# Nanobody design against GbpR

The target is the HTH-type transcriptional regulator GbpR from Alphaproteobacteria.

Target sequence: MKLEEKHLAQLAAVVDAGGVTAGAARLGLSQPAVSRTLSALEIRVGEPLFRPGRRPLEPTLIGAQLAHHGRVILEASRQASETVAKFRAGSVGTIRIAGVPFFMDAFISVMIGEF

Starting nanobody, numbered sequentially along the chain: QVQLQESGGGLVQAGGSLRLSCAASGNTSSIHYMGWYRQAPGKEREFVAGIFERETSYADSVKGRFTISRDNAKNTVYLQMNSLKPEDTAVYYCAATTDDDPSKYWGQGTQVTVSS

Co-folded model of the target and the binder:
């Protein structure tokens, strides 16, 4: 059985937000898409991810354990995005002694073109 | 809103069979998951079987004995229960999940009693 990383991330967002609407909003996804993803994940796991009849939404033990893995995935994705942002800022910031937009733009263009 | 009505429960001898039905009504076009849970006296409600699109899943305790199926034209899910055992005695609940929320809609339940 293969569990998809994006499904686990969506589970984590829903668990942490306490609902599908808020969880979907945090990820920029539609509520129907997230609800379908959670149902698909539940079928593949073969166990309920949420306790029946609980308000507010409460994960089962396995739901909470999988949400933990989903949090790790979300954090790794965040770190990757931050790494790209630091790289871009570092490339621009490396030329801060000049501060001239032309030099910085020309340098970055040459570097991207050679990679 | 979605409403679920179970039928087909009853008293049966061990080794016998029953077929449960659950008809959905209301805003049924948004239903993407249907399934069955059960609750024995003094126990928590537990998963039995579920169906999402063409994919099915079963609790280990019922694999090979129970079969879930769905008739989308009738918005009805079925549970064929074969080789019934006294430990299968419970109230069986139909469940459905819609596009809007992973929280399940529940039927009122149907009693299944398996005598030895």
């Amino acid at each position: 059985m293969k569990l998809e990383e994006k499904h686990l991330a969506q589970l984590a967002a829903v668990v942490d937000a306490g609902g599908v609407t808020a969880g979907a909003a945090r990820l920029g996804l539609s509520q129907p898409a997230v609800s379908r993803t959670l149902s698909a994940l539940e079928i593949r796991v073969g166990e309920p991810l949420f306790r029946p009849g609980r308000r507010p939404l409460e994960p089962t033990l396995i739901g909470a354990q999988l949400a933990h893995h989903g949090r790790v995935i979300l954090e790794a994705s965040r770190q990757a995005s931050e790494t790209v942002a630091k790289f871009r800022a570092g490339s621009v910031g490396t030329i801060r002694i000049a501060g001239v937009p032309f030099f910085m733009d020309a340098f970055i263009s040459v570097m991207i073109g050679e990679f | 809103q979605v409403q679920l009505q179970e039928s087909g429960g009853g008293l049966v001898q061990a080794g016998g069979s029953l077929r449960l039905s659950c008809a959905a009504s209301g805003n049924t076009s948004s239903i993407h998951y249907m399934g069955w849970y059960r609750q024995a006296p003094g126990k928590e409600r537990e998963f039995v079987a579920g169906i999402f699109e063409r994919e099915t899943s079963y609790a280990d305790s019922v694999k090979g004995r129970f079969t879930i199926s769905r008739d989308n034209a009738k918005n009805t899910v079925y549970l064929q229960m074969n080789s019934l055992k006294p430990e299968d005695t419970a109230v069986y609940y139909c469940a459905a999940t819609t596009d809007d929320d992973p929280s399940k809609y529940w039927g009122q339940g149907t009693q299944v009693t398996v005598s030895s």

Every structure and every effect on binding described here is a computed prediction, not a measurement.

Round 1. H32Y is predicted to bind far more weakly, and the starting sequence remains the working design. His32, in CDR1, lies against target Ser35 and Arg36 and hydrogen-bonds to Ser39. The tyrosine variant cannot be placed reliably on the target, perhaps because its longer ring does not fit where the imidazole does.

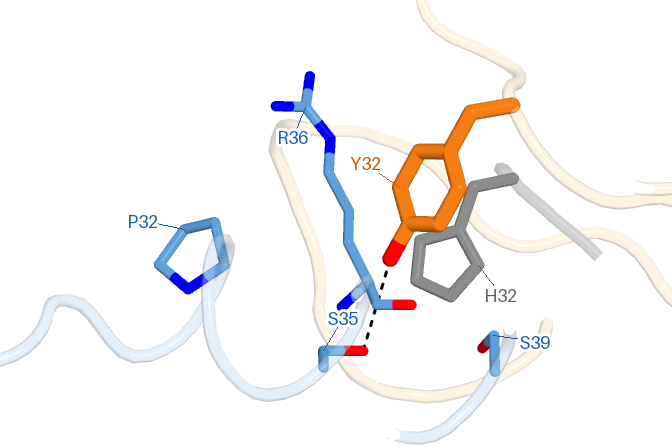
H32Y beside target Pro32, Ser35, Arg36 and Ser39, with the old side chain gray, the new one orange and target residues blue. In every panel, a dashed line is a polar contact in that particular model; only those that persist from model to model count as bonds in the text.

Round 2. With S57D + P102R, predicted affinity falls sharply, and neither substitution is kept. Ser57 in CDR2 touches target Ile43 and hydrogen-bonds to its backbone, while Pro102 in CDR3 rests on target Val20, Leu38 and Phe50. No dependable binding mode emerges. Both changes bring charge to hydrophobic surfaces, and either could be responsible.

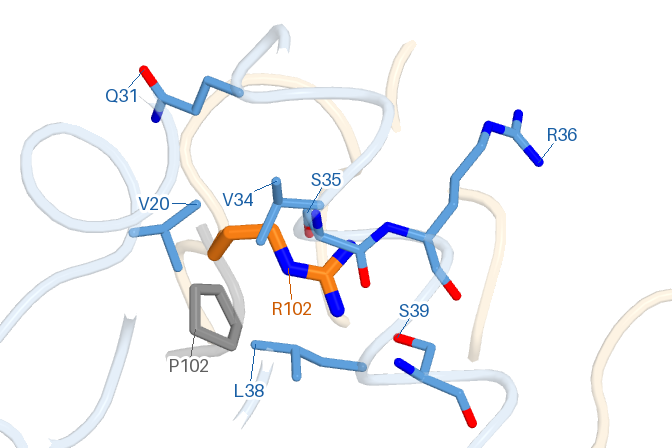
P102R, laid onto the earlier design's pose, near target Val20, Leu38 and Ser39.

Round 3. T56M + S103Y improves predicted binding and becomes the working design. CDR2 position 56 only grazes target Ile43, before and after. In CDR3, Ser103 hardly reached target Leu57, whereas Tyr103 lies against both Arg55 and Leu57. The binder's Glu44 also gains a salt bridge to target Arg54, and His32 a hydrogen bond to target Ser35, although CDR3 loses backbone bonds to target Gln31 and Ser35. The added aromatic surface is a plausible cause, but the substitutions are not tested separately.

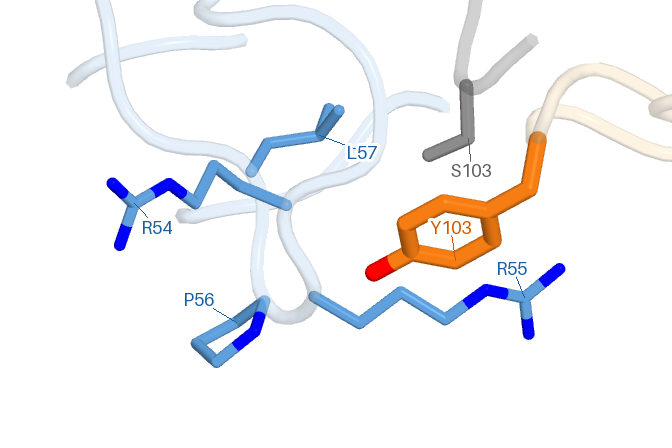
S103Y with target Arg54, Arg55, Pro56 and Leu57.

Round 4. H32N greatly reduces predicted binding and is discarded. His32 now hydrogen-bonds to target Ser35 and Ser39 while leaning on Arg36; with asparagine, the pose becomes uncertain. Since tyrosine also fares poorly, neither a polar group nor a ring seems sufficient. The site probably needs histidine's particular shape and bonding geometry.

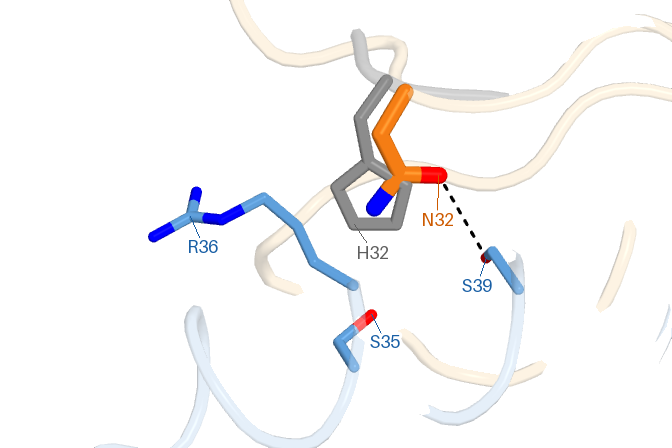
H32N with target Ser35, Arg36 and Ser39.

Round 5. I51T is predicted to bind more tightly and joins the working design. This CDR2 residue makes only glancing contact with target Ile43 as either isoleucine or threonine, so the contacts do not explain the gain. A smaller, more polar side chain might influence how the loop sits.

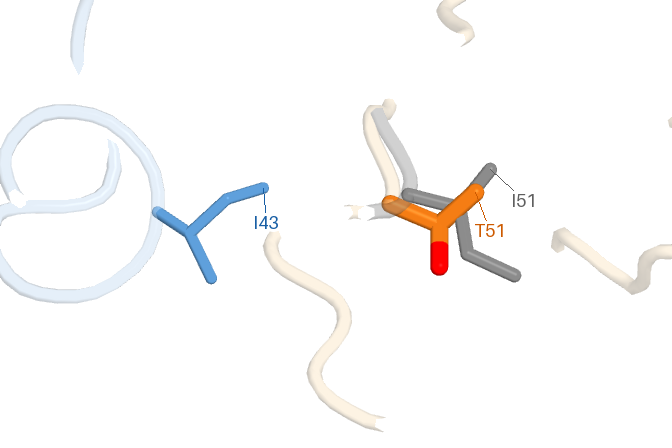
I51T near target Ile43.

Round 6. Predicted affinity falls steeply with G50A + D99G, and the pair is dropped. CDR2 position 50 stays marginal to target Ile43. In CDR3, Gly99 keeps the backbone hydrogen bond to target Gln31 but gives up Asp99's contact with Pro32 and salt bridge to Arg36. The binder's Glu53 pairs with that arginine instead, without rescuing the design. Losing the aspartate and loosening the loop are plausible causes, though Ala50 may contribute.

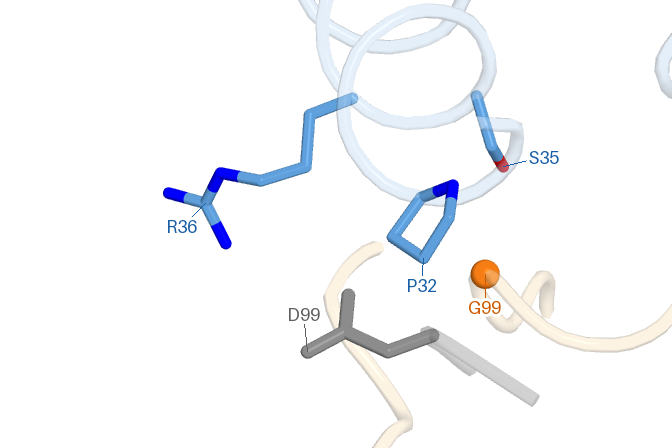
D99G with target Pro32, Ser35 and Arg36.

Round 7. For Y33D, predicted binding is heavily reduced, so Tyr33 stays. This CDR1 ring covers target Ser39 and Ile43, and the aspartate variant has no well-defined placement. A short carboxylate is probably a poor cover for isoleucine, and it may also be repelled by the target's nearby Glu42.

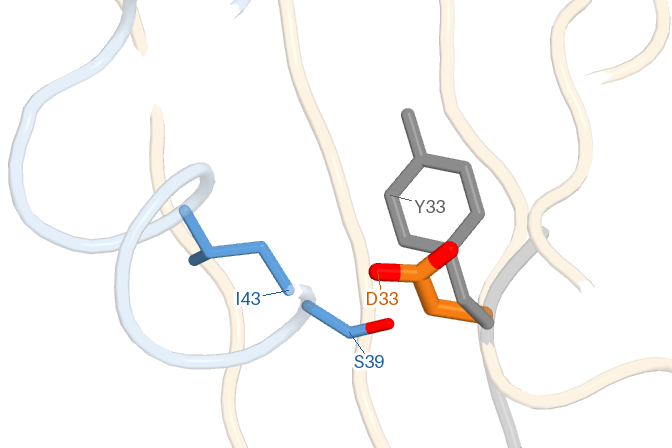
Y33D with target Ser39 and Ile43.

Round 8. F52L is predicted to bind much more weakly and is set aside. Phe52 in CDR2 spans target Arg36, Ser39, Ala40 and Ile43 along one helix face. Leucine keeps the rest but loses Arg36. The His32 bond to target Ser35 and the framework Trp106 contact with target Gly53 also disappear, so the penalty may reflect a wider shift in this design rather than the missing ring alone.

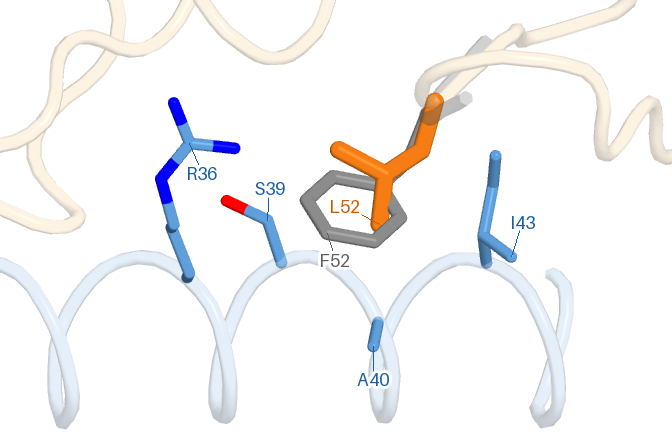
F52L with target Arg36, Ser39, Ala40 and Ile43.

Round 9. P102F lowers predicted affinity, and proline is retained. Pro102 at this stage touches target Val20 and Gln31; phenylalanine reaches Leu38, Ser39, Glu42 and Phe50 instead. CDR3 regains backbone bonds to target Gln31 and Ser35, but framework Tyr37 and Arg45 leave target Pro52. The large ring seems to win its contacts by displacing others, and proline's restraint on the loop may be missed.

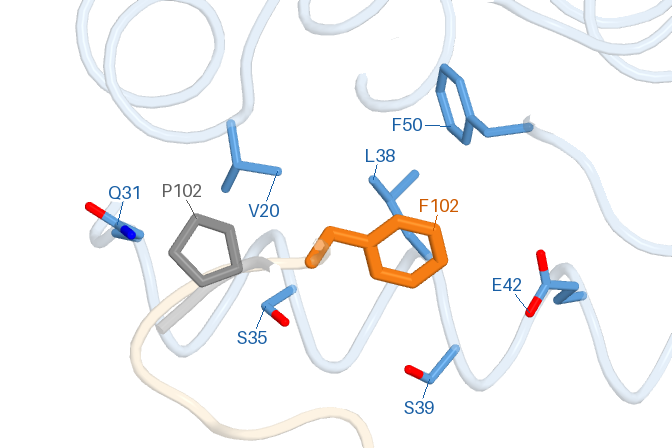
P102F with target Val20, Gln31, Leu38, Ser39, Glu42 and Phe50.

Round 10. F52I + P102A brings a large fall in predicted affinity and is not adopted. The pair removes the ring lying across target Arg36 to Ile43 and the proline beside target Val20 and Gln31. The resulting complex is too uncertain to read, so the loss cannot be assigned to either change.

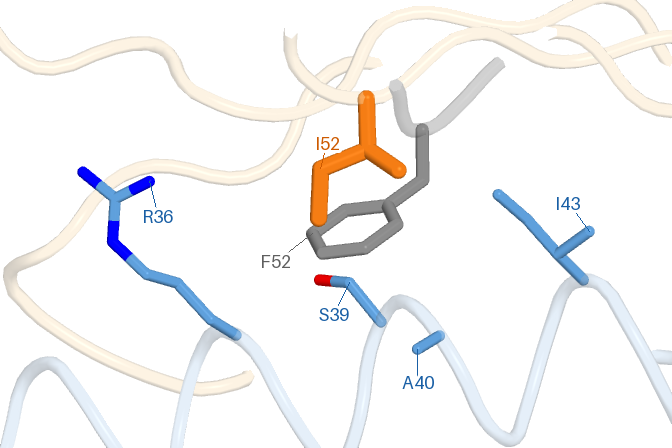
F52I with target Arg36, Ser39, Ala40 and Ile43.

Round 11. With T51I + Y103G, predicted binding is greatly reduced, leaving the working design as it was. Position 51 still only brushes target Ile43, but Gly103 makes no lasting contact where tyrosine met target Arg55 and Leu57. His32 also loses its bond to target Ser35, and Trp106 leaves target Gly53. This fits a useful role for Tyr103, although undoing the favorable Thr51 probably costs something too.

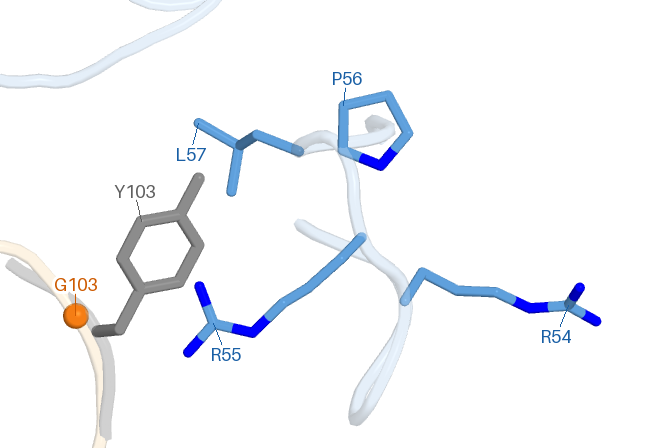
Y103G with target Arg54, Arg55, Pro56 and Leu57.

Round 12. Predicted affinity rises with T98D, which is carried forward. Thr98 in CDR3 scarcely met target Ser35, whereas Asp98 hydrogen-bonds to it through the backbone. Further along the loop, Asp100 forms a backbone bond to the same serine, Asp101 bonds to the backbone of target Val20, and Pro102 trades Val20 for target Phe50. His32 gives up its bond to Ser35, and Tyr33 eases away from target Ser39. The new carboxylate has no direct partner, so it probably helps by reshaping CDR3.

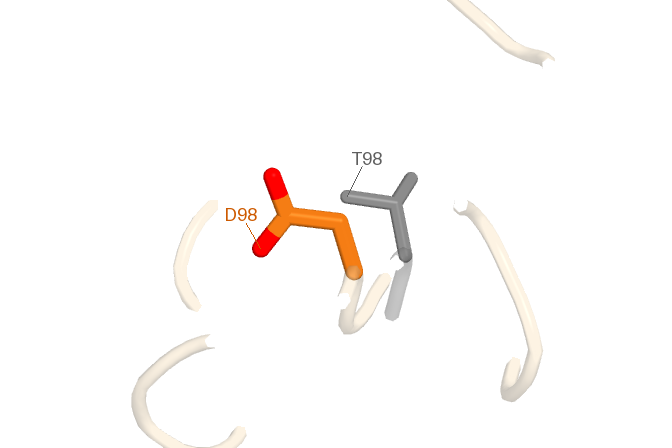
T98D, with no target residue close enough to be drawn.

Round 13. H32Y, made on the current working design, is predicted to bind far more weakly and is rejected. Tyr32 still touches target Arg36 but loses histidine's contact with Ser35 and hydrogen bond to Ser39. The salt bridge from binder Asp99 to target Arg36 breaks as well. This supports the idea that tyrosine is too large here and disturbs its neighbors.

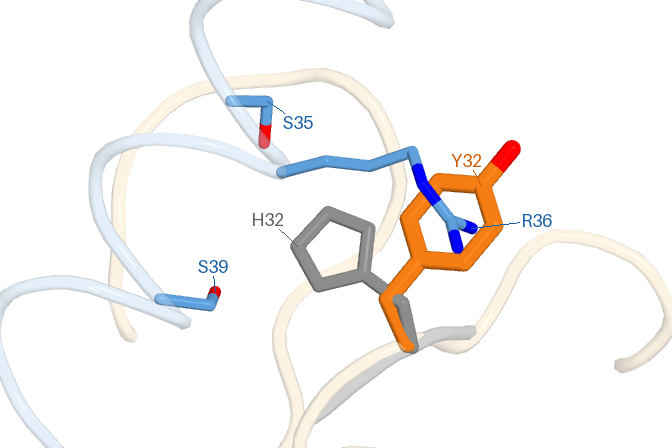
H32Y with target Ser35, Arg36 and Ser39.

Round 14. D98Y sharply reduces predicted binding, so Asp98 remains. Its bond to target Ser35 uses the backbone, which tyrosine could in principle supply, yet the variant finds no convincing orientation. A bulky ring may prevent the loop shape that aspartate supports.

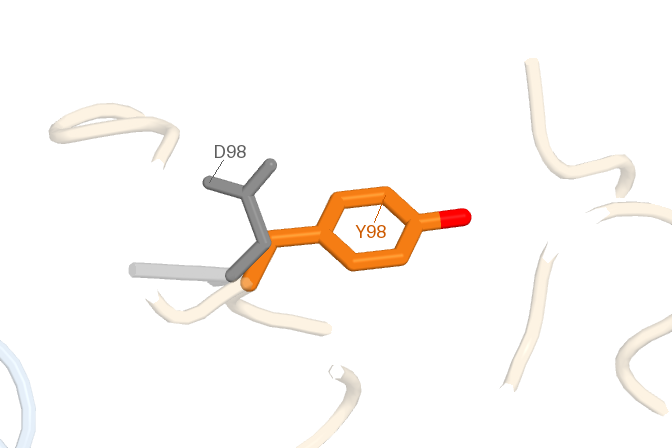
D98Y, with no target residue near enough to be shown.

Round 15. Y33L is predicted to bind more weakly and is not kept. Tyr33 now only skims target Ser39, Glu42 and Ile43, and leucine actually sits more closely against Ser39 and Ile43. However, binder Ser57 moves from target Ile43 to Gly46, and Tyr103 loses the contacts it now makes with target Phe50 and Pro52. Tyr33 may therefore matter more for positioning other residues than for its own contacts.

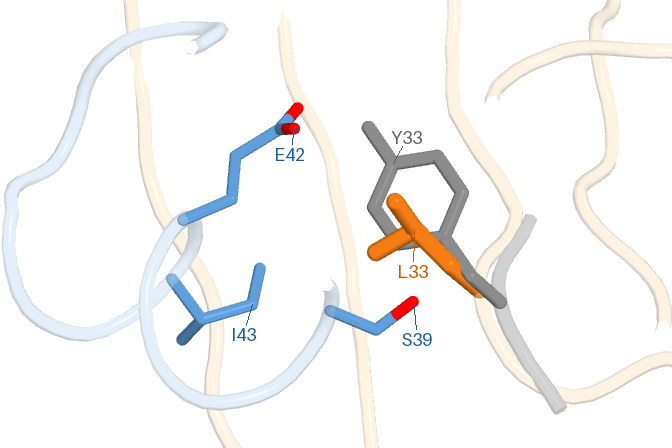
Y33L with target Ser39, Glu42 and Ile43.

Round 16. F52Y leaves predicted binding essentially unchanged, and the working design keeps Phe52. Tyrosine covers the same target residues, Arg36, Ser39, Ala40 and Ile43. Its hydroxyl appears to be accommodated but finds no hydrogen-bond partner on the target.

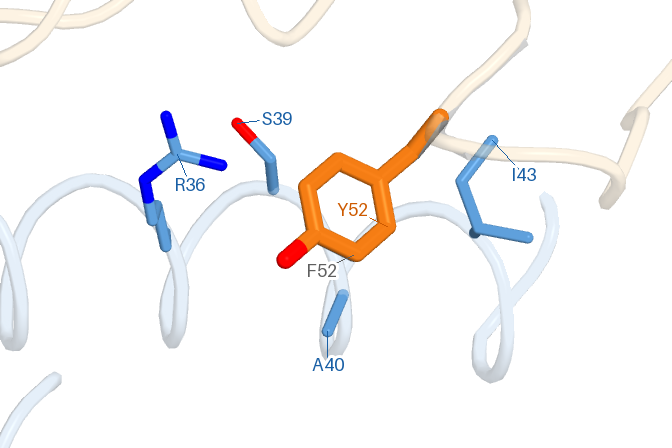
F52Y with target Arg36, Ser39, Ala40 and Ile43.

Round 17. Predicted affinity falls with F52W + D100N, and neither is retained. Trp52 holds target Ser39, Ala40 and Ile43 but loses Arg36. In CDR3, Asn100 keeps the backbone bond to target Ser35 and adds a hydrogen bond to Gln31, while Asp99 loses its salt bridge to target Arg36. Poorer engagement of that arginine could explain the result, whether caused by the larger ring or the removed negative charge.

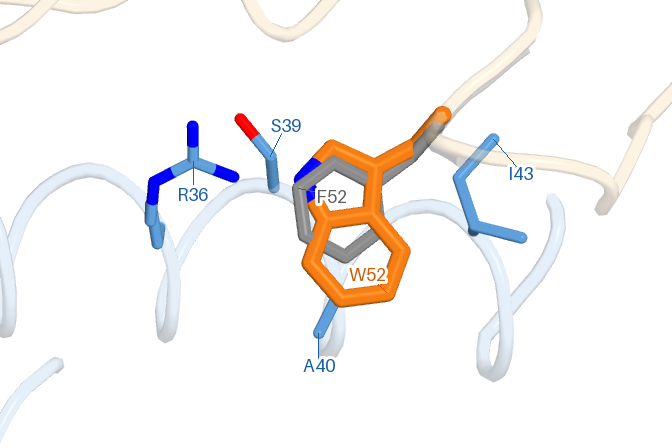
F52W with target Arg36, Ser39, Ala40 and Ile43.

Round 18. With F52L on the present working design, predicted binding is about the same, and Phe52 stays. Leucine again loses target Arg36 while keeping Ser39, Ala40 and Ile43, but no other contacts go with it. The contrast with round 8 suggests that the ring's importance depends on its surroundings, with the Asp98-containing loop perhaps making the interface more tolerant.

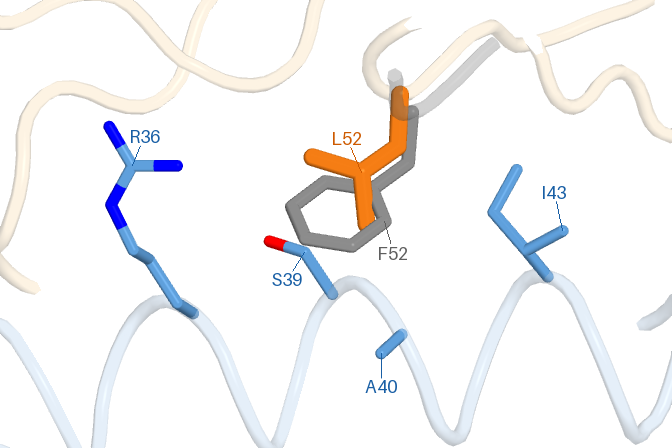
F52L with target Arg36, Ser39, Ala40 and Ile43.

Round 19. Y33F + Y103R is predicted to bind much more weakly and is discarded. Tyr33 has only light contact with the target, but Tyr103 hydrogen-bonds to target Glu42, lies against Phe50 and Pro52, and makes a backbone bond to Arg55. The variant has no trustworthy pose. Arginine could in principle pair with Glu42, but may sit badly beside this arginine-rich target loop; the missing hydroxyl at binder position 33 could also matter.

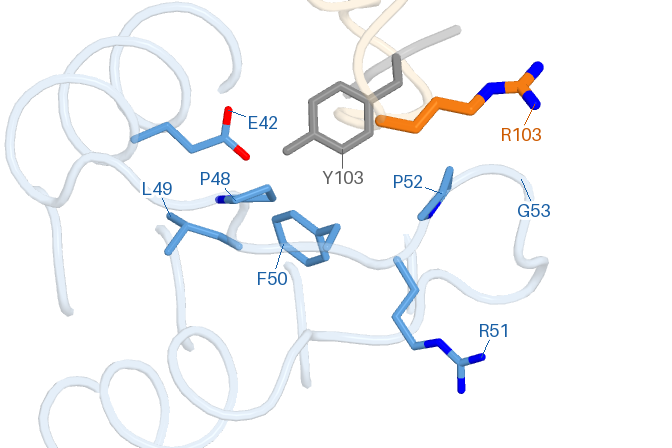
Y103R with target Glu42, Phe50, Arg51 and Pro52.

The best design overall comes from round 12 and carries I51T + T56M + T98D + S103Y. It is predicted to bind far more tightly than the starting nanobody, with a confidently modelled interface.

Final sequence: QVQLQESGGGLVQAGGSLRLSCAASGNTSSIHYMGWYRQAPGKEREFVAGTFEREMSYADSVKGRFTISRDNAKNTVYLQMNSLKPEDTAVYYCAATDDDDPYKYWGQGTQVTVSS

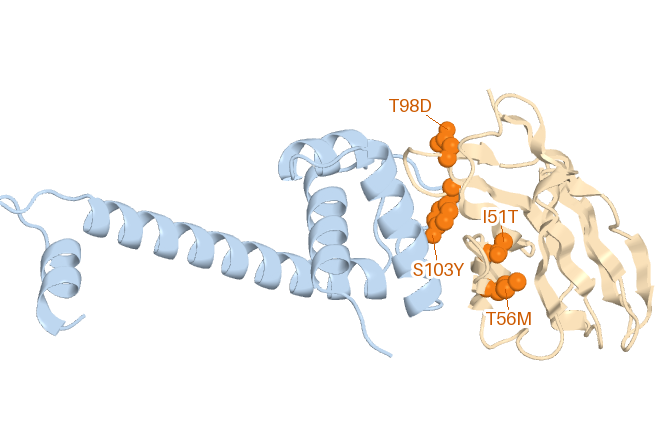
The whole final complex, with the target pale blue, the binder pale orange and side chains that differ from the start as orange spheres.

The predictions favor a binder that holds both the target helix from Gln31 to Ile43 and the loop that follows it. On the helix, they favor histidine at binder position 32, bonded to target Ser39, and a hydrophobic side chain at 52, covering target Ala40 and Ile43. Phenylalanine is a sound choice there, tyrosine is comparable, and leucine is tolerated only in the later background. An acidic CDR3 suits this surface: Asp99 pairs with target Arg36, Asp98 and Asp100 offer their backbones to target Ser35, and Asp101 bonds to the backbone of target Val20.

On the target loop, the predictions favor compact Pro102 against Phe50 and Leu57, and aromatic Tyr103 against Phe50 and Pro52 with a hydrogen bond to the helix's Glu42. The framework contributes too, with Tyr37, Arg45 and Trp106 around target Pro52, Phe47 on target Pro48, and Glu44 paired with target Arg51 and Arg54. Binder Thr51 and Tyr33 are favored despite little direct contact, while Met56 has no separately established benefit.

The predictions argue against replacing binder His32 with tyrosine or asparagine, placing aspartate or leucine at 33, and putting bulky rings at 98 or 102. Variants that break the Asp99 salt bridge or remove Tyr103 also fare poorly, though always alongside other changes. Above all, a new contact appears worthwhile only when the rest of the interface can accommodate it.